Interviewer: A phenylalanine on a helix of the target sits in the middle of this site. The target is the diversity-generating retroelement protein Avd from Synechococcales, and the binder is a nanobody, numbered sequentially along its chain.

Target: MPILEATLELIRWFIPILHRLPRQHRFGLGDRLITNLYELMEQLALARFQREKLPILEPLAGRLHLIQLQTRLLHEFSLIDLRRYEHASRLIATIGRQHSGWLAQQRRPAAVPCPQP

Starting binder: QVQLQESGGGLVQAGGSLRLSCAASGTIGRFSQMGWYRQAPGKEREFVATILLEIVTIYADSVKGRFTISRDNAKNTVYLQMNSLKPEDTAVYYCAVVQPLGDFDFDDAQYWGQGTQVTVSS

This is the structural model for those sequences.
Amino acid sequence: MPILEATLELIRWFIPILHRLPRQHRFGLGDRLITNLYELMEQLALARFQREKLPILEPLAGRLHLIQLQTRLLHEFSLIDLRRYEHASRLIATIGRQHSGWLAQQRRPAAVPCPQP
Amino acid sequence: QVQLQESGGGLVQAGGSLRLSCAASGTIGRFSQMGWYRQAPGKEREFVATILLEIVTIYADSVKGRFTISRDNAKNTVYLQMNSLKPEDTAVYYCAVVQPLGDFDFDDAQYWGQGTQVTVSS
């Protein structure tokens, strides 16, 4: 699954869940998680349009880690059940594998750069 | 193949507005991204704005709050509304499309227009 498709799927899936959180979690954990997901999506879209992609892609590892931690907290606070937690974790793992593959592709010293405008 | 045609450039006084359009011919995929770059004389081409799926918009810091990107998927057309123009916005503006070639987003094809001149006089 392409990284943008997986990211959009995760966002679409999370929105109704985060919208229904109890108020005390909606403005804290919920708001922080959806902000991180939107920032991830925006930075991935930016990386597609930039010549120098590594400065954009490298910090995203930390953002993905934070998204996973915030997702785990939703489960630990009993705000999502195990089935929802496992589903989110699979999508985050898919995004993580695609991100690692993109980093590896960008770090190849012998690769001929793709044509840029 | 995708061919791009920009329009809407011109000469405008500082503080004025222009609206650029870019029509794409050919097949554009579901996860294609459209956007704008610009190149001022003696400078490298720089990113201006991009849009994905009509709703995910990203802007260069230098244009945030002044420029708005939008897209009409029925017409395969991207727009750049440029308000509060400054002399430093003077450049050739290029339309670009990036779309997937395969199973990974990093296997992208990029297409460029010929550019349209925007000149902002003080």

What surrounds that ring?

Designer: It is the target's Phe49, surrounded by binder residues Gln33, Tyr37, Phe47, Thr50, Ala96 and Val98. Next door, target Arg48 forms a salt bridge with binder Asp108. These structures are computed, and every effect on binding is predicted from modelled interfaces rather than measured.

Interviewer: Each design mutates the incumbent, the best binder so far. Quick sanity check on T50P/P100L: gain, loss, or wash?

Designer: A large predicted loss, with no reliable pose. Thr50 in CDR2 rests against target Phe49, while Pro100 in CDR3 only grazes target Arg48. Proline lacks a backbone NH and may disturb the strand at position 50, though either mutation could be responsible.

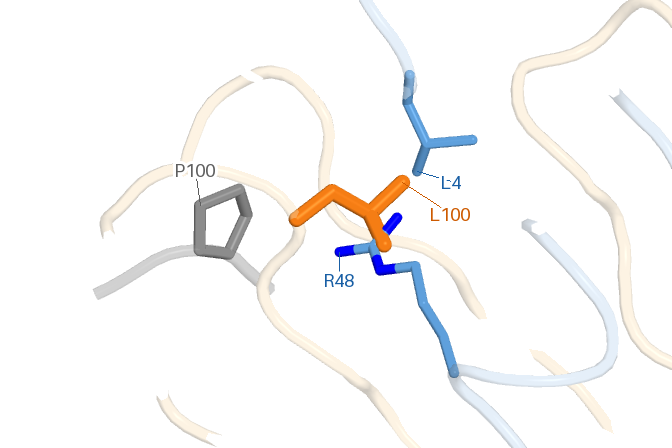
P100L laid onto the earlier pose near target Leu4 and Arg48, with the old side chain gray, the new one orange and target residues blue. The close-ups each come from a single predicted structure, whose polar contacts are dashed; the text follows the consensus of the predictions, so the two can differ.

Interviewer: Suppose T50V/I58Y were introduced. What would happen to binding?

Designer: It would probably weaken greatly, and the binder finds no dependable placement. Ile58 in CDR2 lies against target Glu42, Ala45 and Leu46, where tyrosine may be too bulky. Valine keeps the shape of Thr50 but removes its hydroxyl.

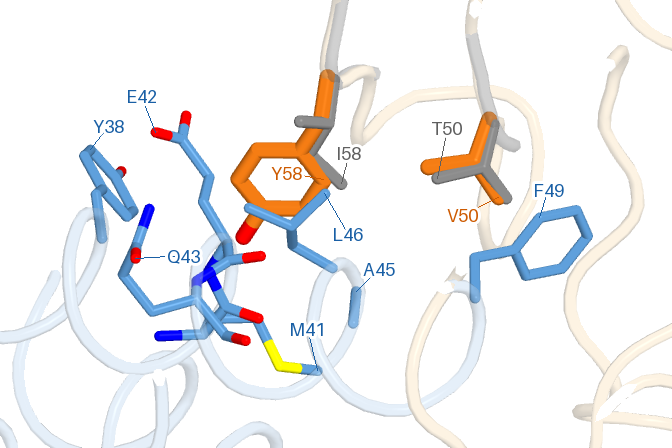
I58Y/T50V laid onto the earlier pose, with target residues including Glu42, Ala45, Leu46 and Phe49.

Interviewer: Would F31G/D105N be a gain or a loss?

Designer: A predicted loss. In CDR1, glycine keeps the backbone hydrogen bond to target Arg48 but gives up Phe31's contact with target Glu5 and Leu8. Asn105 in CDR3 still bonds to target Ile3 but leaves Pro2. The framework also loses touch with the target's tail, so the damage may have several sources.

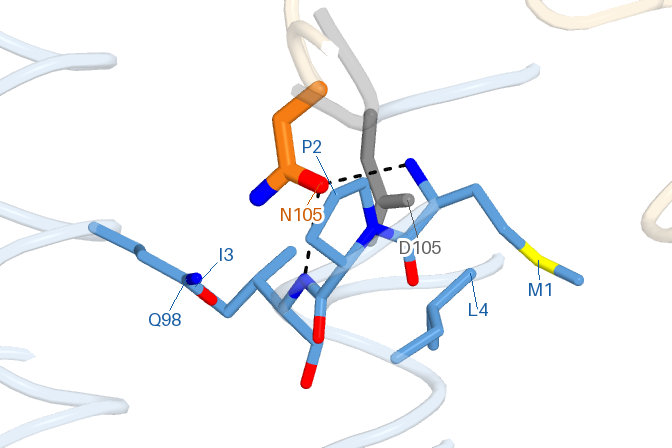
D105N beside target Met1, Pro2, Ile3, Leu4 and Gln98.

Interviewer: Label D108E/A109E as gain, loss, or neutral.

Designer: Gain, as predicted, making it the incumbent. Glu108 in CDR3 keeps the salt bridge to target Arg48, and binder Pro100 now meets target Pro2. The longer acid may let the loop settle better. Position 109 makes no lasting contact before or after, but could still contribute.

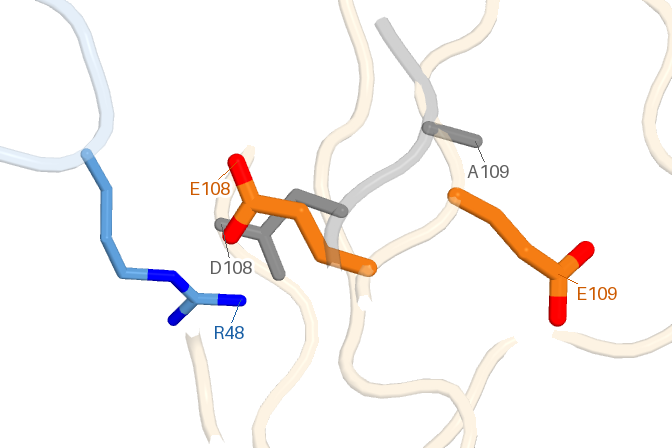
D108E/A109E with target Arg48.

Interviewer: What's the binding outcome of F31V/P100L?

Designer: A predicted reduction. Val31 reaches target Glu5 but loses Leu8 and the backbone bond to Arg48. Leu100 touches target Pro2, as proline does. A new salt bridge from binder Arg30 to target Glu5 doesn't rescue it. As with glycine, I suspect the smaller side chain at 31 covers too little of the helix.

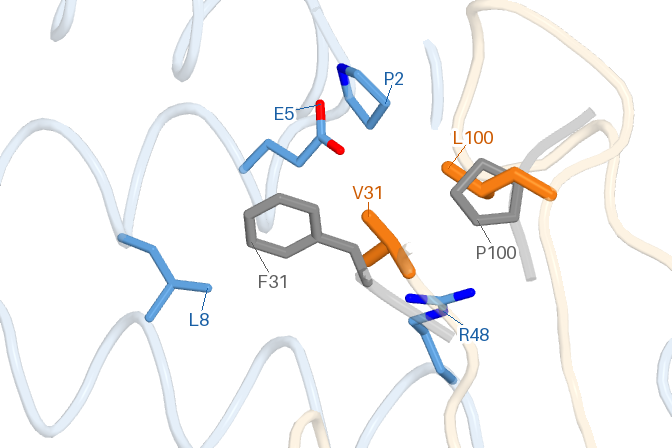
F31V/P100L among target Pro2, Glu5, Leu8 and Arg48.

Interviewer: How does Q33N/G35A alter the interaction?

Designer: It is predicted to be greatly diminished, leaving no trustworthy pose. Gln33 in CDR1 hydrogen-bonds to target Arg48 and the backbone of Ala45, while lying against Phe49. Asparagine may be too short for that job, and a methyl added at Gly35 could crowd the target's ring.

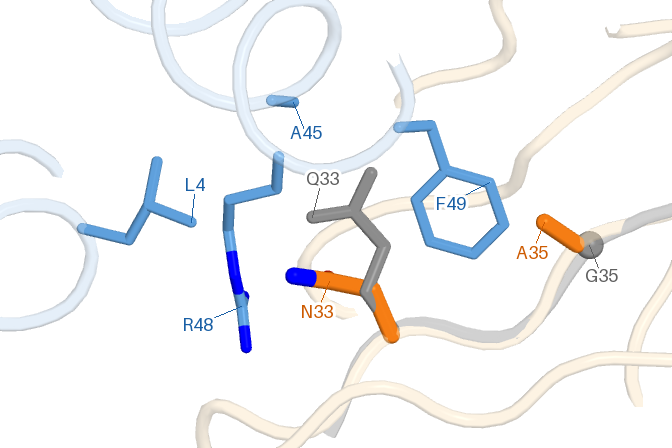
Q33N/G35A laid onto the earlier pose, with target Leu4, Ala45, Arg48 and Phe49.

Interviewer: A quick check on I58V/D103R: gain, loss, or wash?

Designer: A predicted gain, and the new incumbent. Val58 keeps target Glu42 and Leu46 but releases Ala45. Arg103 in CDR3 gives up aspartate's backbone bond to target Gln98 and only brushes Pro2. Elsewhere, binder Phe31 reaches target Leu4, and Glu108 lies closer along Arg48. The binder may sit better, but I can't divide the credit.

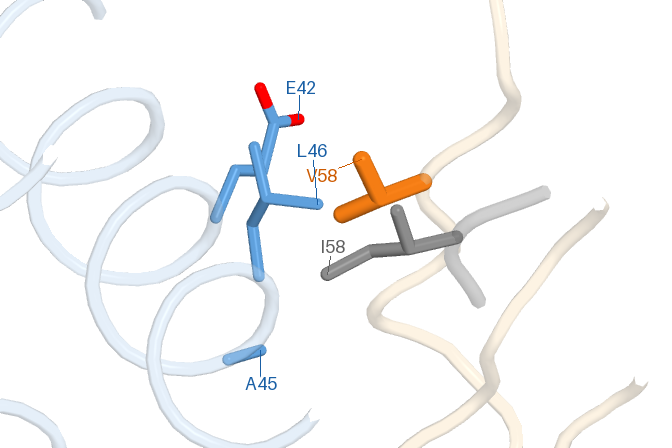
I58V against target Glu42, Ala45 and Leu46.

Interviewer: Suppose G35V/D105S came in. What would happen?

Designer: Binding would probably weaken sharply. Val35 presses on target Phe49, which glycine hardly reaches, while binder Ala96 loses that ring, suggesting crowding. Ser105 also gives up aspartate's hold on target Met1, Pro2 and Ile3, including a hydrogen bond.

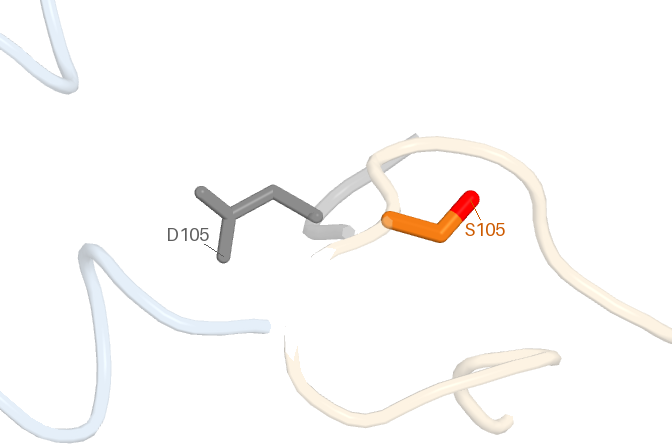
D105S with the old binder laid onto the new pose, and no target residue near enough to draw.

Interviewer: Would A96E/F106T be a gain or a loss?

Designer: A large predicted loss, with no settled binding mode. Both positions are in CDR3. Glutamate puts a charge where Ala96 meets target Phe49, and threonine removes the ring lying against target Trp102 and Gln105. Either could plausibly spoil the fit.

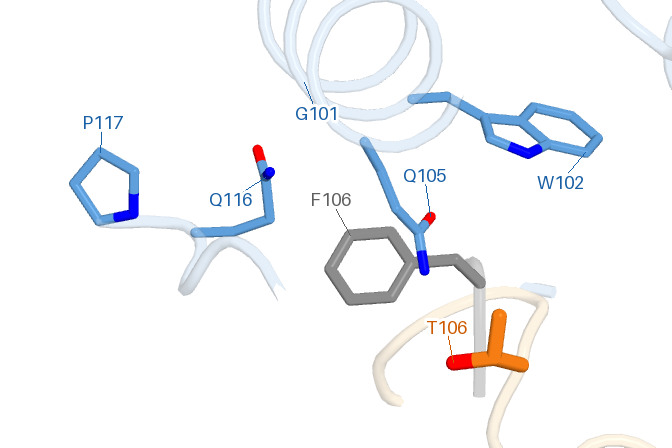
F106T with target Gly101, Trp102, Gln105, Gln116 and Pro117.

Interviewer: How would you label T50D/P100D: gain, loss, or neutral?

Designer: Loss, predicted to be severe, and the pose becomes uncertain. Thr50 touches target Phe49 and Pro100 touches target Met1. Both partners are nonpolar, so an aspartate would probably shed water with little in return.

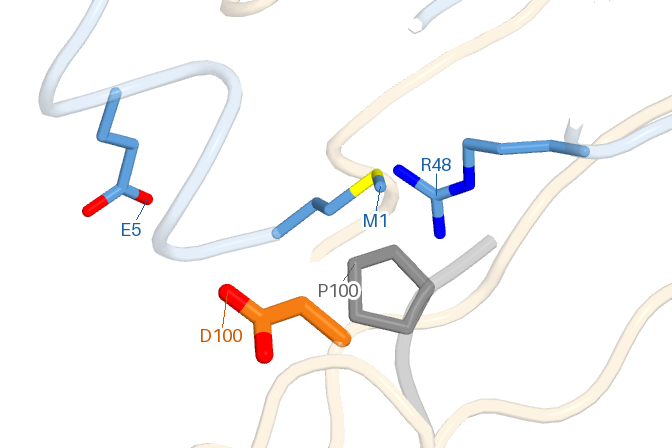
P100D near target Met1, Glu5 and Arg48.

Interviewer: What's the outcome of R30K/V56R?

Designer: A large predicted reduction. Lys30 in CDR1 avoids arginine's like-charge approach to target Arg12 but finds no steady partner. Arg56 in CDR2 keeps target Met41 and trades Glu42 for Tyr38. Binder Phe31 and Glu108 both lose some hold on target Arg48, so the long side chain at 56 may be nudging the binder out of place.

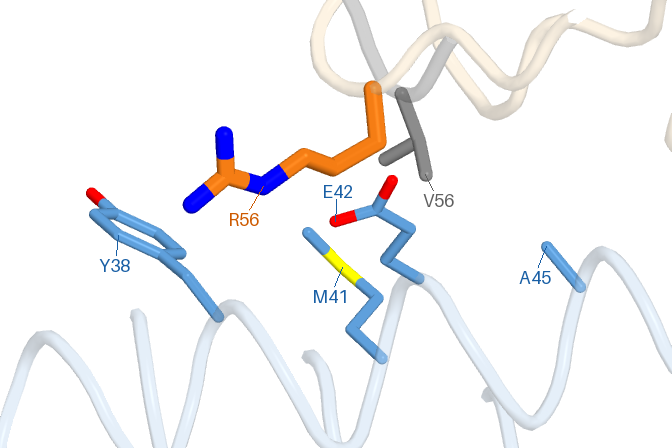
V56R among target Tyr38, Met41, Glu42 and Ala45.

Interviewer: State how E54P/I55V alters the interaction.

Designer: It is predicted to be enhanced, and this becomes the incumbent. Neither CDR2 position holds the target, before or after. Binder Leu53 gains target Leu8, and Phe106 gains target Met1 and Gln98, while some other contacts lapse. Proline may steady the loop, but the contacts don't establish a cause.

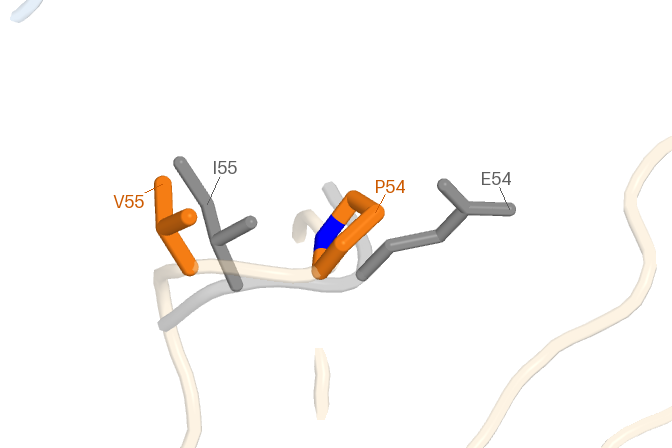
E54P/I55V, with no target residue near enough to draw.

Interviewer: Sanity check on F106L/E108G: gain, loss, or wash?

Designer: A heavy predicted loss, and the pose shifts. Phe106 touches target Met1, Gln98, Gly101 and Trp102; leucine keeps only Trp102 of those and moves toward Ile3, Leu4 and Arg48. Gly108 abandons the salt bridge to target Arg48, and binder Gln33 loses its bond there too. Two likely anchors go together.

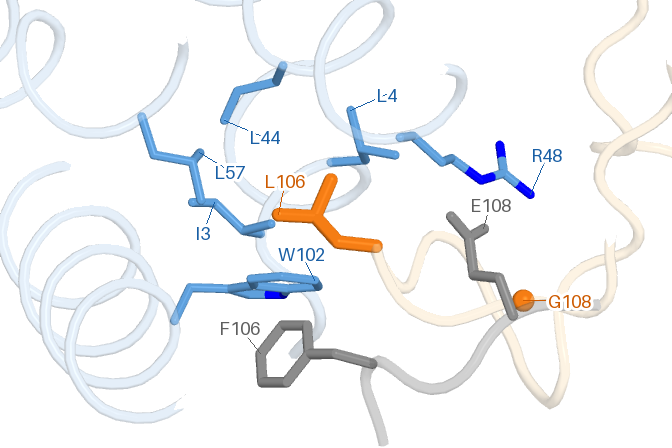
F106L/E108G with the old binder laid onto the new pose, among target residues including Ile3, Leu4, Arg48 and Trp102.

Interviewer: Suppose V55I/V58I were introduced. What then?

Designer: Binding would probably weaken. Both positions revert to isoleucine. Ile55 stays clear of the target, while Ile58 keeps target Leu46 and swaps Glu42 for Ala45. That fits a preference for valine at 58, though position 55 could matter indirectly.

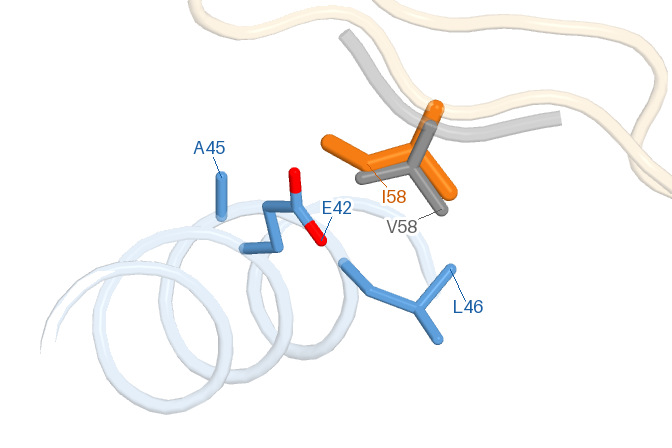
V58I beside target Glu42, Ala45 and Leu46.

Interviewer: Would T50R/R103I be a gain or a loss?

Designer: A large predicted loss, without a credible pose. Arg103 has only a glancing contact with target Pro2, so I suspect position 50, where a long, charged side chain would have to fit beside target Phe49.

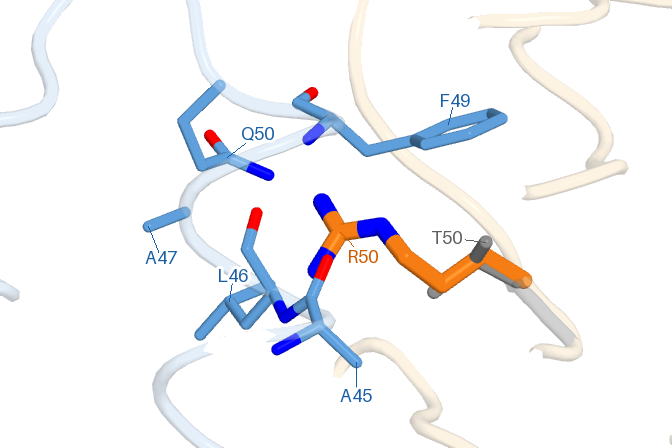
T50R laid onto the earlier pose, with target Ala45, Leu46, Ala47, Phe49 and Gln50.

Interviewer: Label P100F/R103V as gain, loss, or neutral.

Designer: Neutral in the prediction, so the incumbent stays. Phe100 keeps target Met1 and adds Pro2, while Val103 has no steady contact. The framework gains target Gln50, but binder Gln33 slips off Phe49. Both mutated positions seem fairly tolerant, unless their effects cancel.

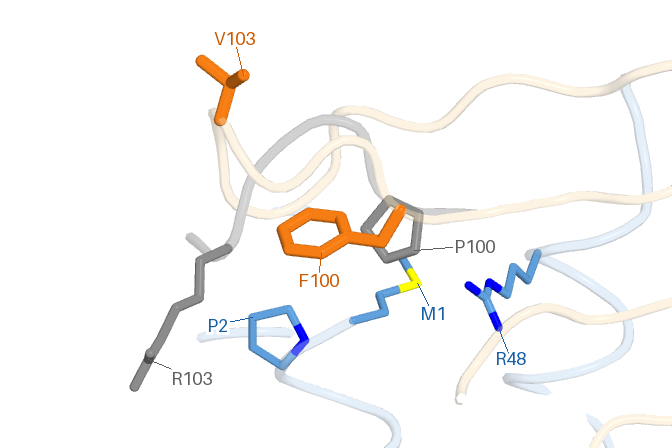
P100F/R103V near target Met1, Pro2 and Arg48.

Interviewer: What's the binding outcome of T50I/V56I?

Designer: A predicted reduction. Ile50 keeps target Phe49 and adds Ala45 and Leu46, while Ile56 touches target Met41 just as valine does. The extra contact brings no advantage, perhaps because of crowding or the missing hydroxyl. Since a pose survives with isoleucine at 50, Tyr58 looks the likelier problem in T50V/I58Y.

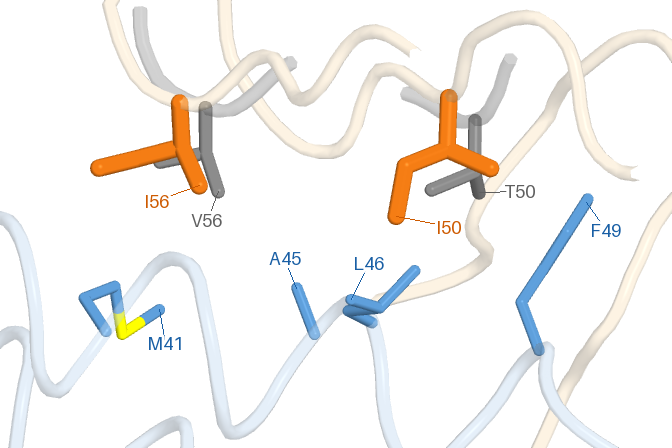
T50I/V56I against target Met41, Ala45, Leu46 and Phe49.

Interviewer: How does M34R/T50K alter the interaction?

Designer: It is predicted to be sharply diminished, with no convincing pose. Met34 in CDR1 only skims target Phe49 and probably faces the nanobody's core, where arginine could disrupt folding. Lysine at 50 again brings a charge beside the target's ring.

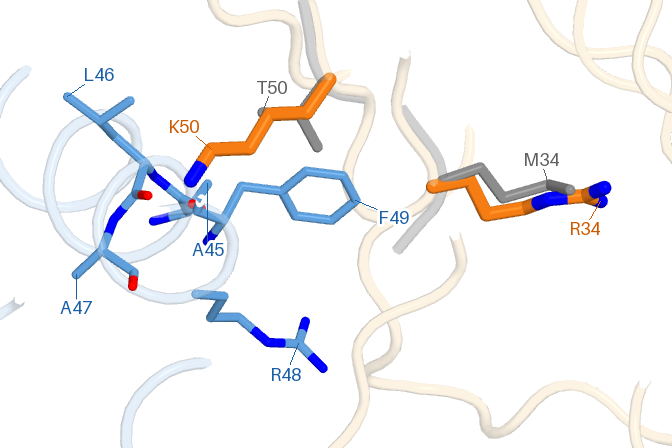
T50K/M34R laid onto the earlier pose, with target Ala45, Leu46, Ala47, Arg48 and Phe49.

Interviewer: Which design comes out best overall?

Designer: The one carrying E54P/I55V/I58V/D103R/D108E/A109E. It is predicted to bind far better than the start, with a confidently modelled interface.

Final binder: QVQLQESGGGLVQAGGSLRLSCAASGTIGRFSQMGWYRQAPGKEREFVATILLPVVTVYADSVKGRFTISRDNAKNTVYLQMNSLKPEDTAVYYCAVVQPLGRFDFDEEQYWGQGTQVTVSS

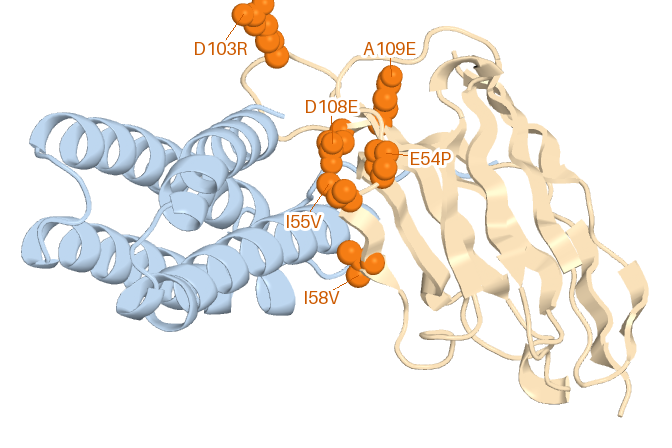
The whole final complex, target pale blue and binder pale orange, with side chains that differ from the start as orange spheres.

Interviewer: So what does this target want from a binder?

Designer: The predictions favor a snug, uncharged pocket around target Phe49, made from binder Tyr37, Phe47, Thr50, Ala96 and Val98, with Gly35 leaving room. For target Arg48, they favor an acid at binder position 108, glutamate in the best design, and the hydrogen bond from Gln33. They favor aromatic rings on the flanks: binder Phe31 against target Leu4 and Glu5, and Phe106 against target Gly101 and Trp102. Compact valines at binder positions 56 and 58 suit target Met41, Glu42 and Leu46.

They disfavor charge or added bulk around target Phe49, shrinking either flanking ring, and cutting back binder Gln33 or Glu108. Because every mutation comes paired with another, each single-position preference remains an inference.